Interviewer: A tyrosine in a loop stands out among the mostly small or aliphatic residues of this site. The target is a nuclear transport factor 2 family protein from Hyphomicrobiales.

Its sequence is: MTQDSSEEAAIRAAESALYAAMIAVDLAALDKVLSPDLSYIHSTAVAEGKAEYLDRVKARHYDYNSIASRDVVMRIRGDLAVMNGTLDMAVATAGGPNLMMTLLFVLIWTKQDGRWLLSLRQAINAGVRPA

The 94-residue minibinder starts as: GMTPFERALDRQADRLLEELERDNSEEARELREIIEALKRALRSRDPGREAYKVLEQLERVKERHRLNPFLERIVREIEDIIVDILFFGRRRRR

Computed backbone of the complex, before any changes:
Amino acid sequence: MTQDSSEEAAIRAAESALYAAMIAVDLAALDKVLSPDLSYIHSTAVAEGKAEYLDRVKARHYDYNSIASRDVVMRIRGDLAVMNGTLDMAVATAGGPNLMMTLLFVLIWTKQDGRWLLSLRQAINAGVRPA
Amino acid sequence: GMTPFERALDRQADRLLEELERDNSEEARELREIIEALKRALRSRDPGREAYKVLEQLERVKERHRLNPFLERIVREIEDIIVDILFFGRRRRR
């Protein structure tokens, strides 16, 4: 438990860094937290790798105002961790209105060279509404 | 015409219409109208603006009805199309 608590804290820090990088649109920071083998699976059953994901970020017409996770459950098995929970996001669209989004998510983290990197993100839409 | 991105969303909308063909409920009828409005939004001068209006219409459908799990999934897929338009869609057309 103590070692798991330390690893859990490290993974939560990586999660926080991921969201901060998404909010700031910091591609260098995203590159640091994303595993080279990243699989990003959209609710439309489209899977993309790290390069494709970063290209979509560059082409976006939105910005995140806030990203917060809740009801997080984490299971750590050596150098692999599965995290699931609920994600609430406030999103500003370019030249358009704001959205409130709720997602159910699964994140898979892998420890590589002493650092926890995001290897898989899948999210399911749990509600989108006007702000 | 539509971009390859927009054509993919239009096909997804068509698949949702096909799934609703067998449902004669009032809520299914209203959701079909929502999907048709979304297909018109894809062809409009300003797809993002029109898709947001569709989202507002969808909210009213959700408020008027207690949707079964099947229709809830359809609503989530409609919302996914709207988000894709807003996040990655073409800016205003001339």

How do they meet?

Designer: Binder helices 3 and 4 lie against the target strand running from Asn125 to Pro130, and helix 4 extends to that tyrosine, target Tyr62. All structures and binding outcomes here are computed, not measured. Each variant alters the best binder so far, the template, and is compared with it.

Interviewer: Characterise the effect of Arg76Gln, in helix 4.

Designer: Unfavourable: predicted binding suffers greatly. Arginine lies along target Asn125, Ala126 and Gly127, its backbone hydrogen-bonding to Asn125, whereas glutamine only grazes Asn125. Binder Lys62 and Glu79 also lose their hydrogen bonds to the target's Val128 backbone, suggesting that arginine steadies this whole stretch.

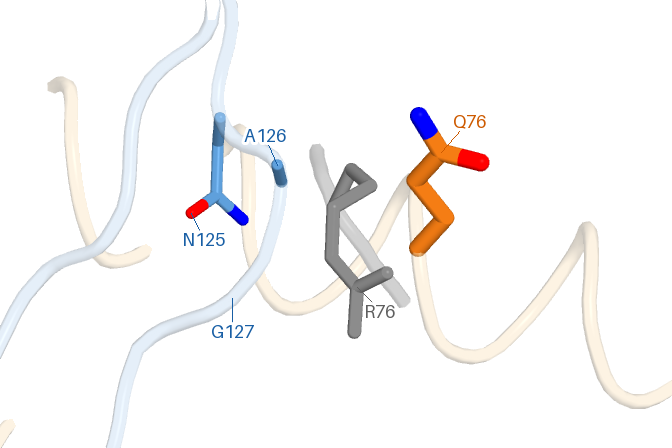
Arg76Gln beside target Asn125, Ala126 and Gly127, with the old side chain gray, the new one orange and target residues blue. These views use one predicted model apiece and draw its polar contacts as dashes; the description keeps to bonds found in a majority of the models.

Interviewer: What's the verdict on Tyr52Arg, in helix 3?

Designer: Unfavourable, with weaker predicted binding. Tyrosine rests against target Pro97, Leu99 and Pro130. Arginine keeps Pro97, reaches Gly96 and hydrogen-bonds to Thr93, but gives up Leu99 and Pro130. A ring probably covers that nonpolar patch better than a flexible, charged chain.

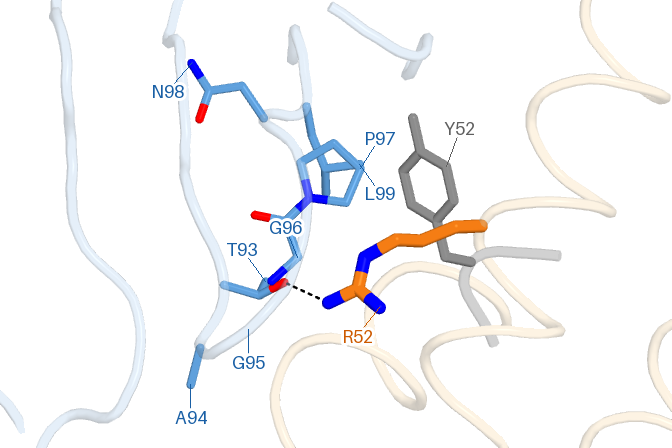
Tyr52Arg with target Thr93, Gly96, Pro97 and Leu99.

Interviewer: Determine whether binding rises after Leu55Lys + Glu59Ile.

Designer: No, it is predicted to fall sharply. In the template, both helix 3 residues meet target Arg129 and Pro130, and the leucine also touches Val128. Neither replacement holds a lasting contact, and the binder sits differently. Putting a charge against nonpolar surface may be costly, but the substitutions' effects cannot be separated.

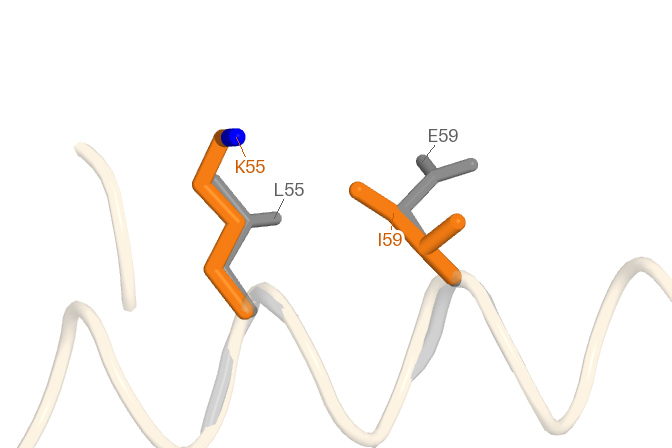
Leu55Lys + Glu59Ile, with the old binder laid onto the new pose.

Interviewer: Could you check whether Leu55Tyr + Arg76Gln gives the target a stronger partner than the template?

Designer: No, a far weaker one is predicted. The binder has no reliable placement, so I can't say what replaces the leucine and arginine contacts along the target strand. Arg76Gln is already damaging alone, which leaves the tyrosine's effect unknown.

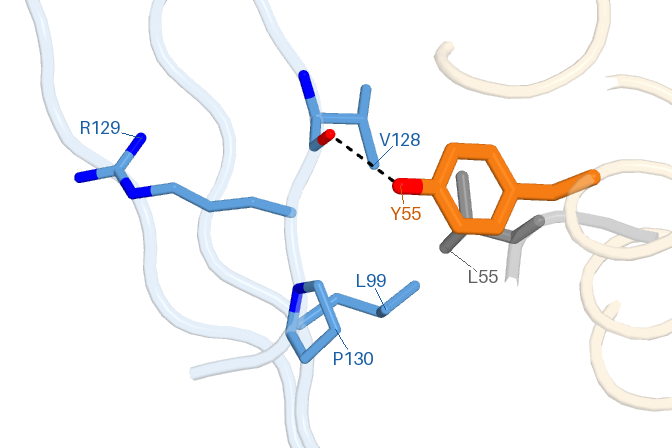
Leu55Tyr with target Leu99, Val128, Arg129 and Pro130.

Interviewer: How does Phe88Tyr, in helix 4, affect binding?

Designer: Favourably: predicted binding improves, and this becomes the template. The ring still sits against target Arg56 and Tyr62, and now hydrogen-bonds to both. The added hydroxyl seems to suit these polar neighbours without sacrificing aromatic packing. Binder Tyr52 also gains a hydrogen bond to the target's Ala131 backbone.

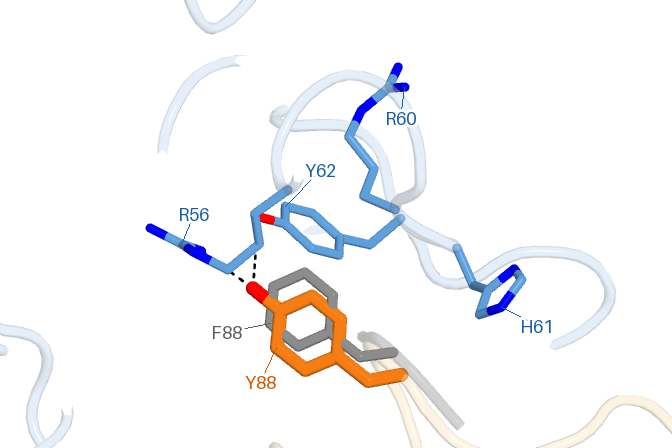
Phe88Tyr with target Arg56, Arg60, His61 and Tyr62.

Interviewer: What's the verdict on Arg76Lys?

Designer: Unfavourable, with much weaker modelled binding. Lysine keeps the backbone hydrogen bond and the packing at target Asn125 and Ala126, but misses Gly127. Binder Tyr52 and Lys62 lose their bonds to the target backbone too. Positive charge alone appears insufficient, so arginine's longer reach and flat tip may matter.

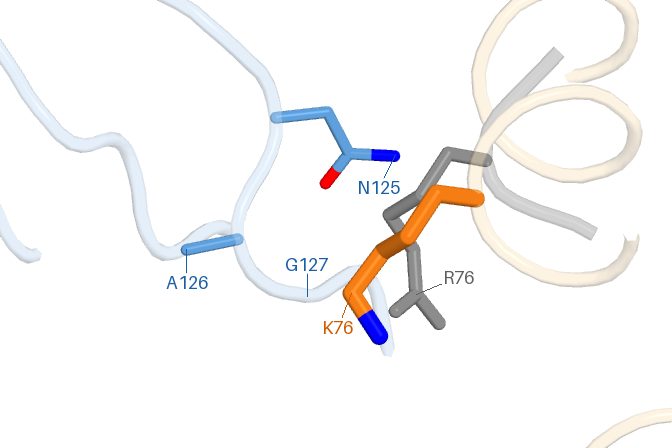
Arg76Lys with target Asn125, Ala126 and Gly127.

Interviewer: Does binding rise after Phe87Asp, in helix 4?

Designer: No, computed binding falls steeply. Phenylalanine nestles among target Tyr62, Val91, Thr93 and Met101, with its backbone bonded to that of His61. Aspartate retains only Tyr62, the binder shifts, and binder Tyr88 loses its bond to Tyr62. A short, charged group is probably a poor filler for this largely hydrophobic space.

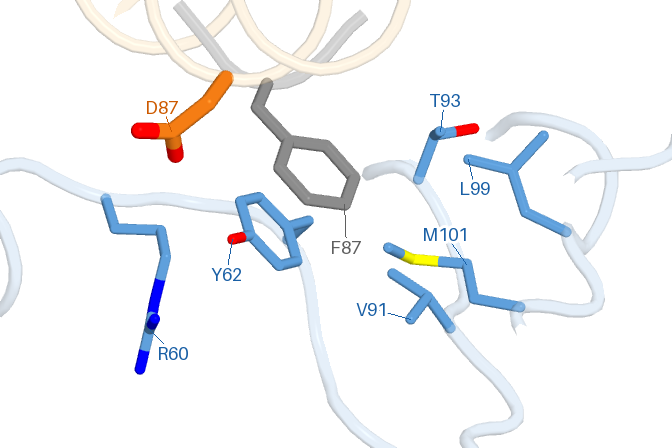
Phe87Asp with target Tyr62, Val91, Thr93 and Met101.

Interviewer: Does Leu55Ile + Phe87Gln give the target a stronger partner?

Designer: No, a much weaker one is expected. In a shifted pose, isoleucine touches target Leu99 instead of Val128 and Pro130. Glutamine bonds to the target's Asp63 backbone but keeps only Val91 of the ring's partners, while binder Tyr52 leaves target Pro130. Lost packing at either substituted position could be responsible.

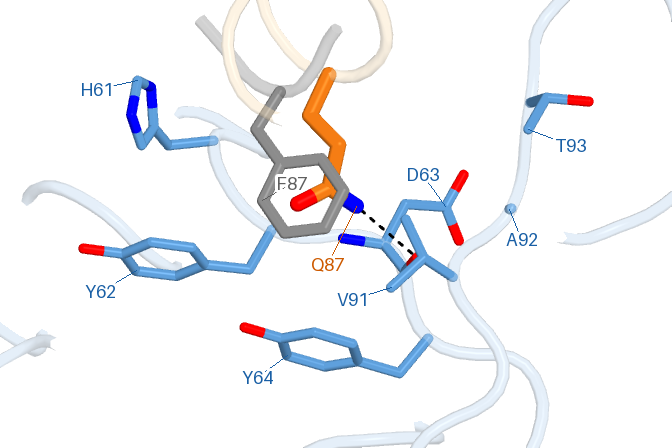
Phe87Gln with target Tyr62, Asp63, Val91 and Thr93.

Interviewer: Characterise the effect of Leu86Met, in helix 4.

Designer: Favourable: modelled binding improves, and Met86 joins Tyr88 in the template. Leucine touches target Leu99, while methionine reaches Pro97 as well, plausibly because it is longer and more flexible. Nearby adjustments may contribute: binder Leu55 gains target Arg129 and binder Val83 gains target Thr44, although binder Phe87 loses target Met101.

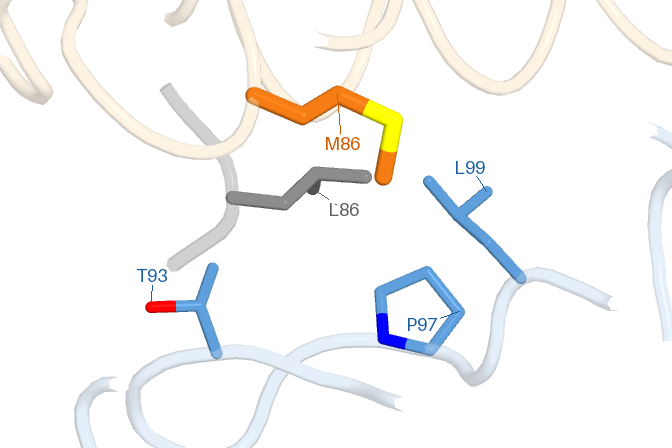
Leu86Met with target Thr93, Pro97 and Leu99.

Interviewer: What's the verdict on Lys62Ala, in the binder's helix 3?

Designer: Unfavourable, with far weaker predicted binding. Lysine donates a hydrogen bond to the backbone of target Val128. Alanine has neither the reach nor a side-chain donor, and makes no persistent contact. Binder Glu59 also loses target Arg129, so the lysine probably helps tether helix 3 to the strand.

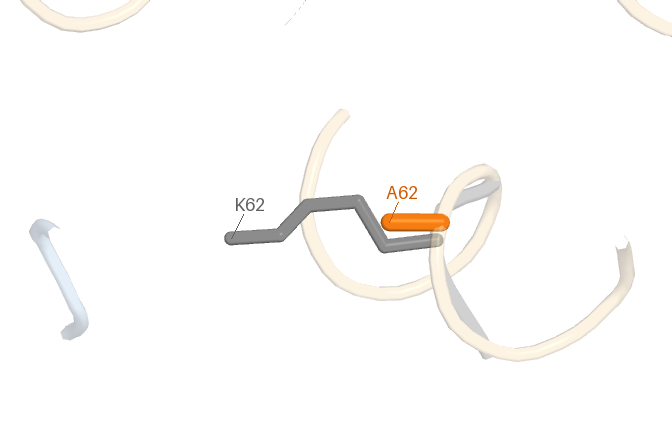
Lys62Ala, with the old binder laid onto the new pose.

Interviewer: Determine whether binding rises after Tyr52Trp + Tyr88Val.

Designer: No, predicted binding drops a long way. Tryptophan keeps target Pro97 and Pro130 but loses Leu99 and the Ala131 backbone bond. In this template, Tyr88 lies against target Thr44, Val46 and Tyr62, bonding to the last, and valine maintains none of that. The binder shifts, and neither substitution can be blamed alone.

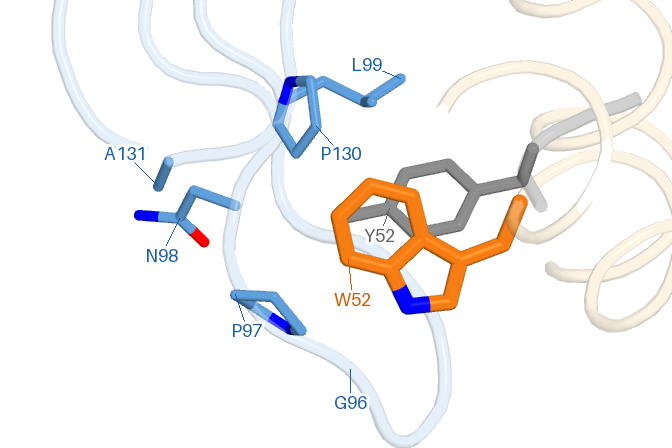
Tyr52Trp with target Pro97, Leu99, Pro130 and Ala131.

Interviewer: Could you check whether Arg92Glu, in the binder's tail, makes a stronger partner?

Designer: No, a weaker one is predicted. Neither residue stays in contact with the target. Packing changes elsewhere go both ways, with binder Phe87 trading target Ala92 for Met101, for example. The contacts don't explain this result, though reversing a charge could act at a distance.

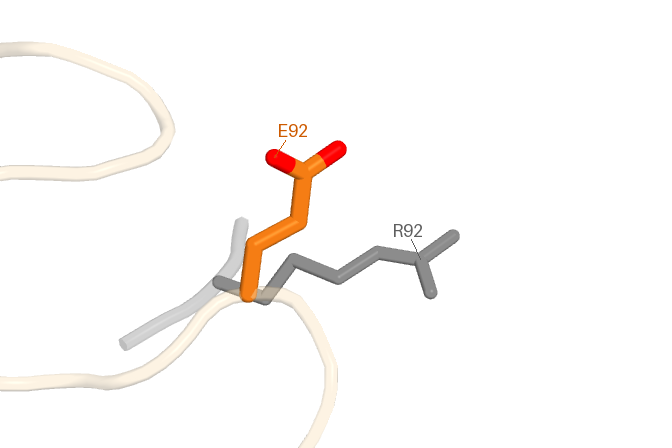
Arg92Glu, with the old binder laid onto the new pose.

Interviewer: What effect does Glu56Gln + Val83Gly have?

Designer: An unfavourable one: computed binding suffers badly. On helix 3, glutamine gives up glutamate's contact with target Pro130. On helix 4, valine's packing against target Thr44 and Val128 gives way to a faint brush with Met101, and the binder adopts another pose. Glycine may leave a cavity and loosen the helix, but its share isn't isolated.

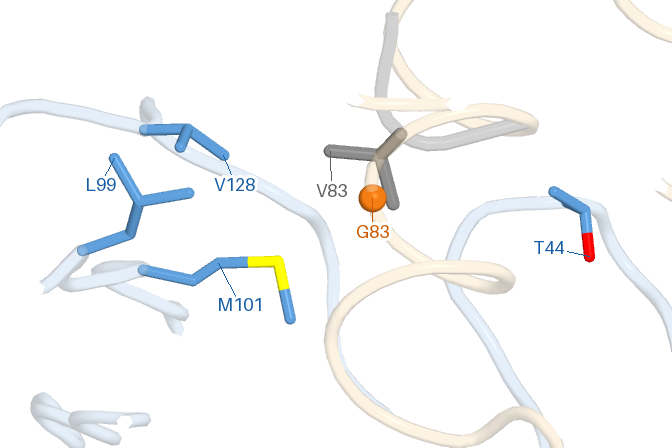
Val83Gly with target Thr44, Leu99, Met101 and Val128.

Interviewer: What's the verdict on Asn24Asp + Asp84Ser?

Designer: Favourable: predicted binding improves, and both substitutions enter the template. Position 24, in a binder loop, has no lasting target contact either way. Position 84, in helix 4, only skims target Thr44 before and after. These contacts offer no explanation, and neither substitution can take the credit alone.

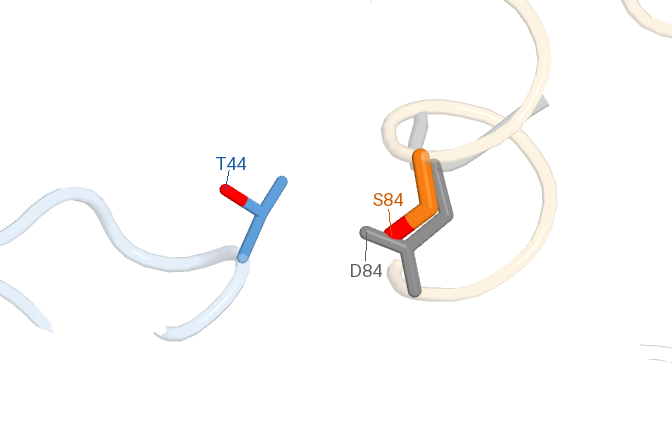
Asp84Ser with target Thr44.

Interviewer: Does binding rise after Val83Phe?

Designer: No, it is expected to fall sharply. Valine fits among target Thr44, Met101 and Val128, while phenylalanine exchanges Val128 for Leu99. Binder Phe87 loses its backbone bond to target His61, and binder Tyr88 its bond to target Tyr62. The larger ring probably crowds the interface and displaces these neighbours.

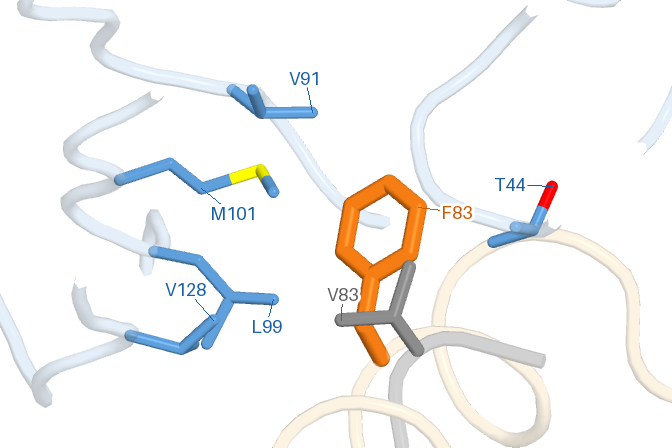
Val83Phe with target Thr44, Leu99, Met101 and Val128.

Interviewer: Does Lys62Asp + Phe87Arg give the target a stronger partner than the template?

Designer: No, a far weaker one is predicted, with a placement too uncertain to read. The variant removes both the lysine that bonds to target Val128 and the ring seated among target Tyr62, Val91, Ala92 and Thr93. Each position is sensitive to substitution on its own, so both may contribute.

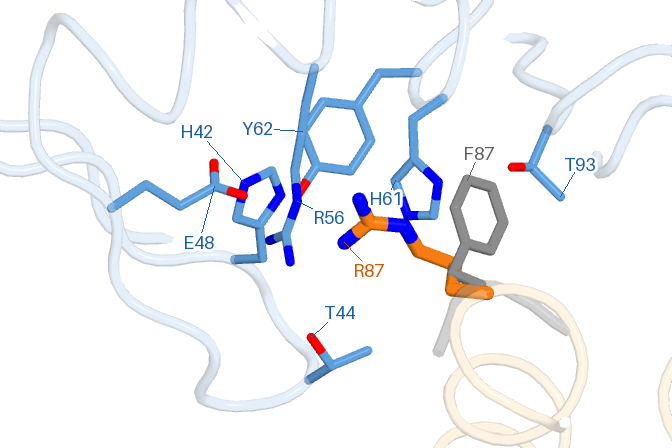
Phe87Arg laid onto the earlier design's pose, with target Arg56, His61, Tyr62 and Thr93.

Interviewer: Characterise the effect of Arg76Ser.

Designer: Unfavourable: modelled binding suffers. Serine keeps the backbone bond to target Asn125 and adds a side-chain bond there, but loses arginine's packing from Asn125 to Gly127. The new bond may explain why the penalty is milder than with glutamine or lysine, although the templates differ.

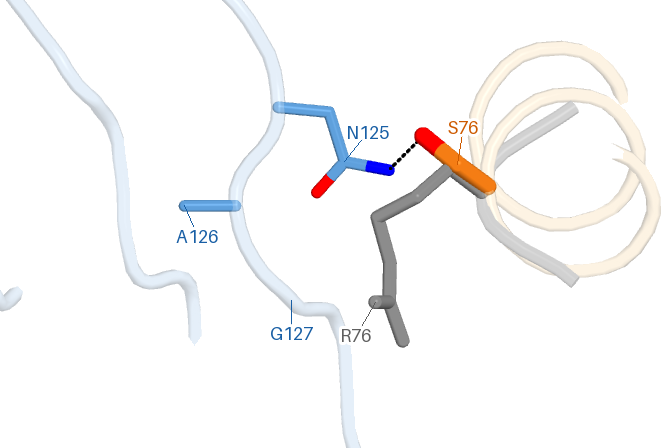
Arg76Ser with target Asn125, Ala126 and Gly127.

Interviewer: What's the verdict on Glu79Asp, in helix 4?

Designer: Unfavourable, with much weaker computed binding. Glutamate hydrogen-bonds to both target Asn125 and the Val128 backbone, lying across Gly127 and Val128. Aspartate holds only the Val128 interactions. It carries the same charge but is a methylene shorter, apparently too short to span this stretch.

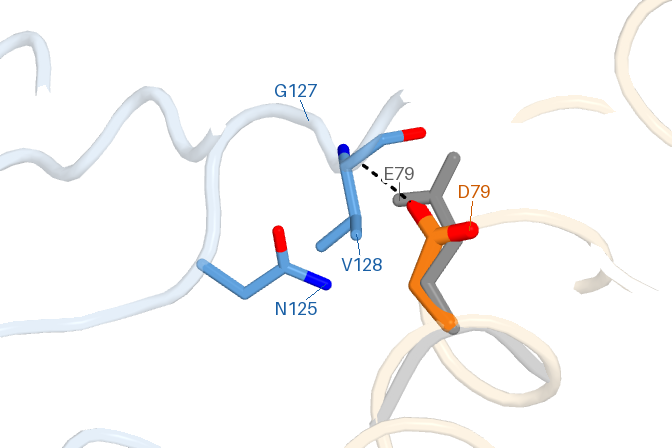
Glu79Asp with target Asn125, Gly127 and Val128.

Interviewer: Determine whether binding rises after Ser84Ala.

Designer: No, predicted binding falls, so serine stays. Alanine settles against target Thr44, which serine merely brushes, so closer contact is no guarantee of improvement. A small polar group may suit this spot, but the contacts don't establish why.

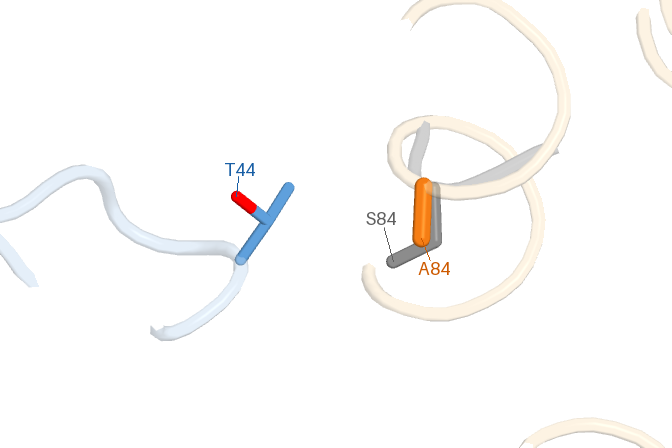
Ser84Ala with target Thr44.

Interviewer: Which design is best overall?

Designer: The one carrying Asn24Asp + Asp84Ser + Leu86Met + Phe88Tyr. It is predicted to bind far better than the starting design, and its interface is modelled with confidence.

Its sequence is: GMTPFERALDRQADRLLEELERDDSEEARELREIIEALKRALRSRDPGREAYKVLEQLERVKERHRLNPFLERIVREIEDIIVSIMFYGRRRRR

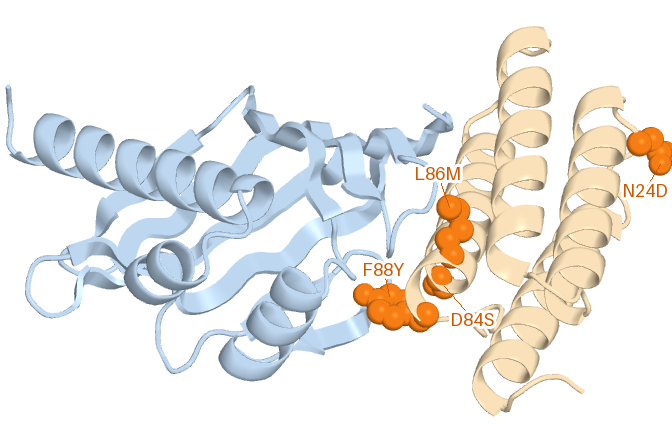
The final complex, with the target pale blue, the binder pale orange and side chains that differ from the start as orange spheres.

Interviewer: What does this target want from a binder?

Designer: Along target Asn125 to Val128, the predictions favour long polar side chains: binder Arg76 lying along the strand, Glu79 spanning it and Lys62 reaching its backbone. Binder Asp80 also bonds to target Asn125, though no variant probes it.

Around target Tyr62, they favour aromatic rings, with Phe87 for the mostly nonpolar space and Tyr88 adding a hydroxyl. Another ring, binder Tyr52, covers target Pro97, Leu99 and Pro130. Between these regions they favour moderate hydrophobic bulk, with compact Val83 and flexible Met86. Binder Leu55 probably helps too, though it is only ever substituted alongside another residue. At position 84, serine is preferred to alanine.

The predictions argue against charged replacements for the rings at 52 and 87, a bulky ring at 83, and shorter side chains at 62, 76 or 79. At 76 and 79, even substitutions that preserve the charge greatly weaken predicted binding, which suggests that a binder must match this strand in reach and shape.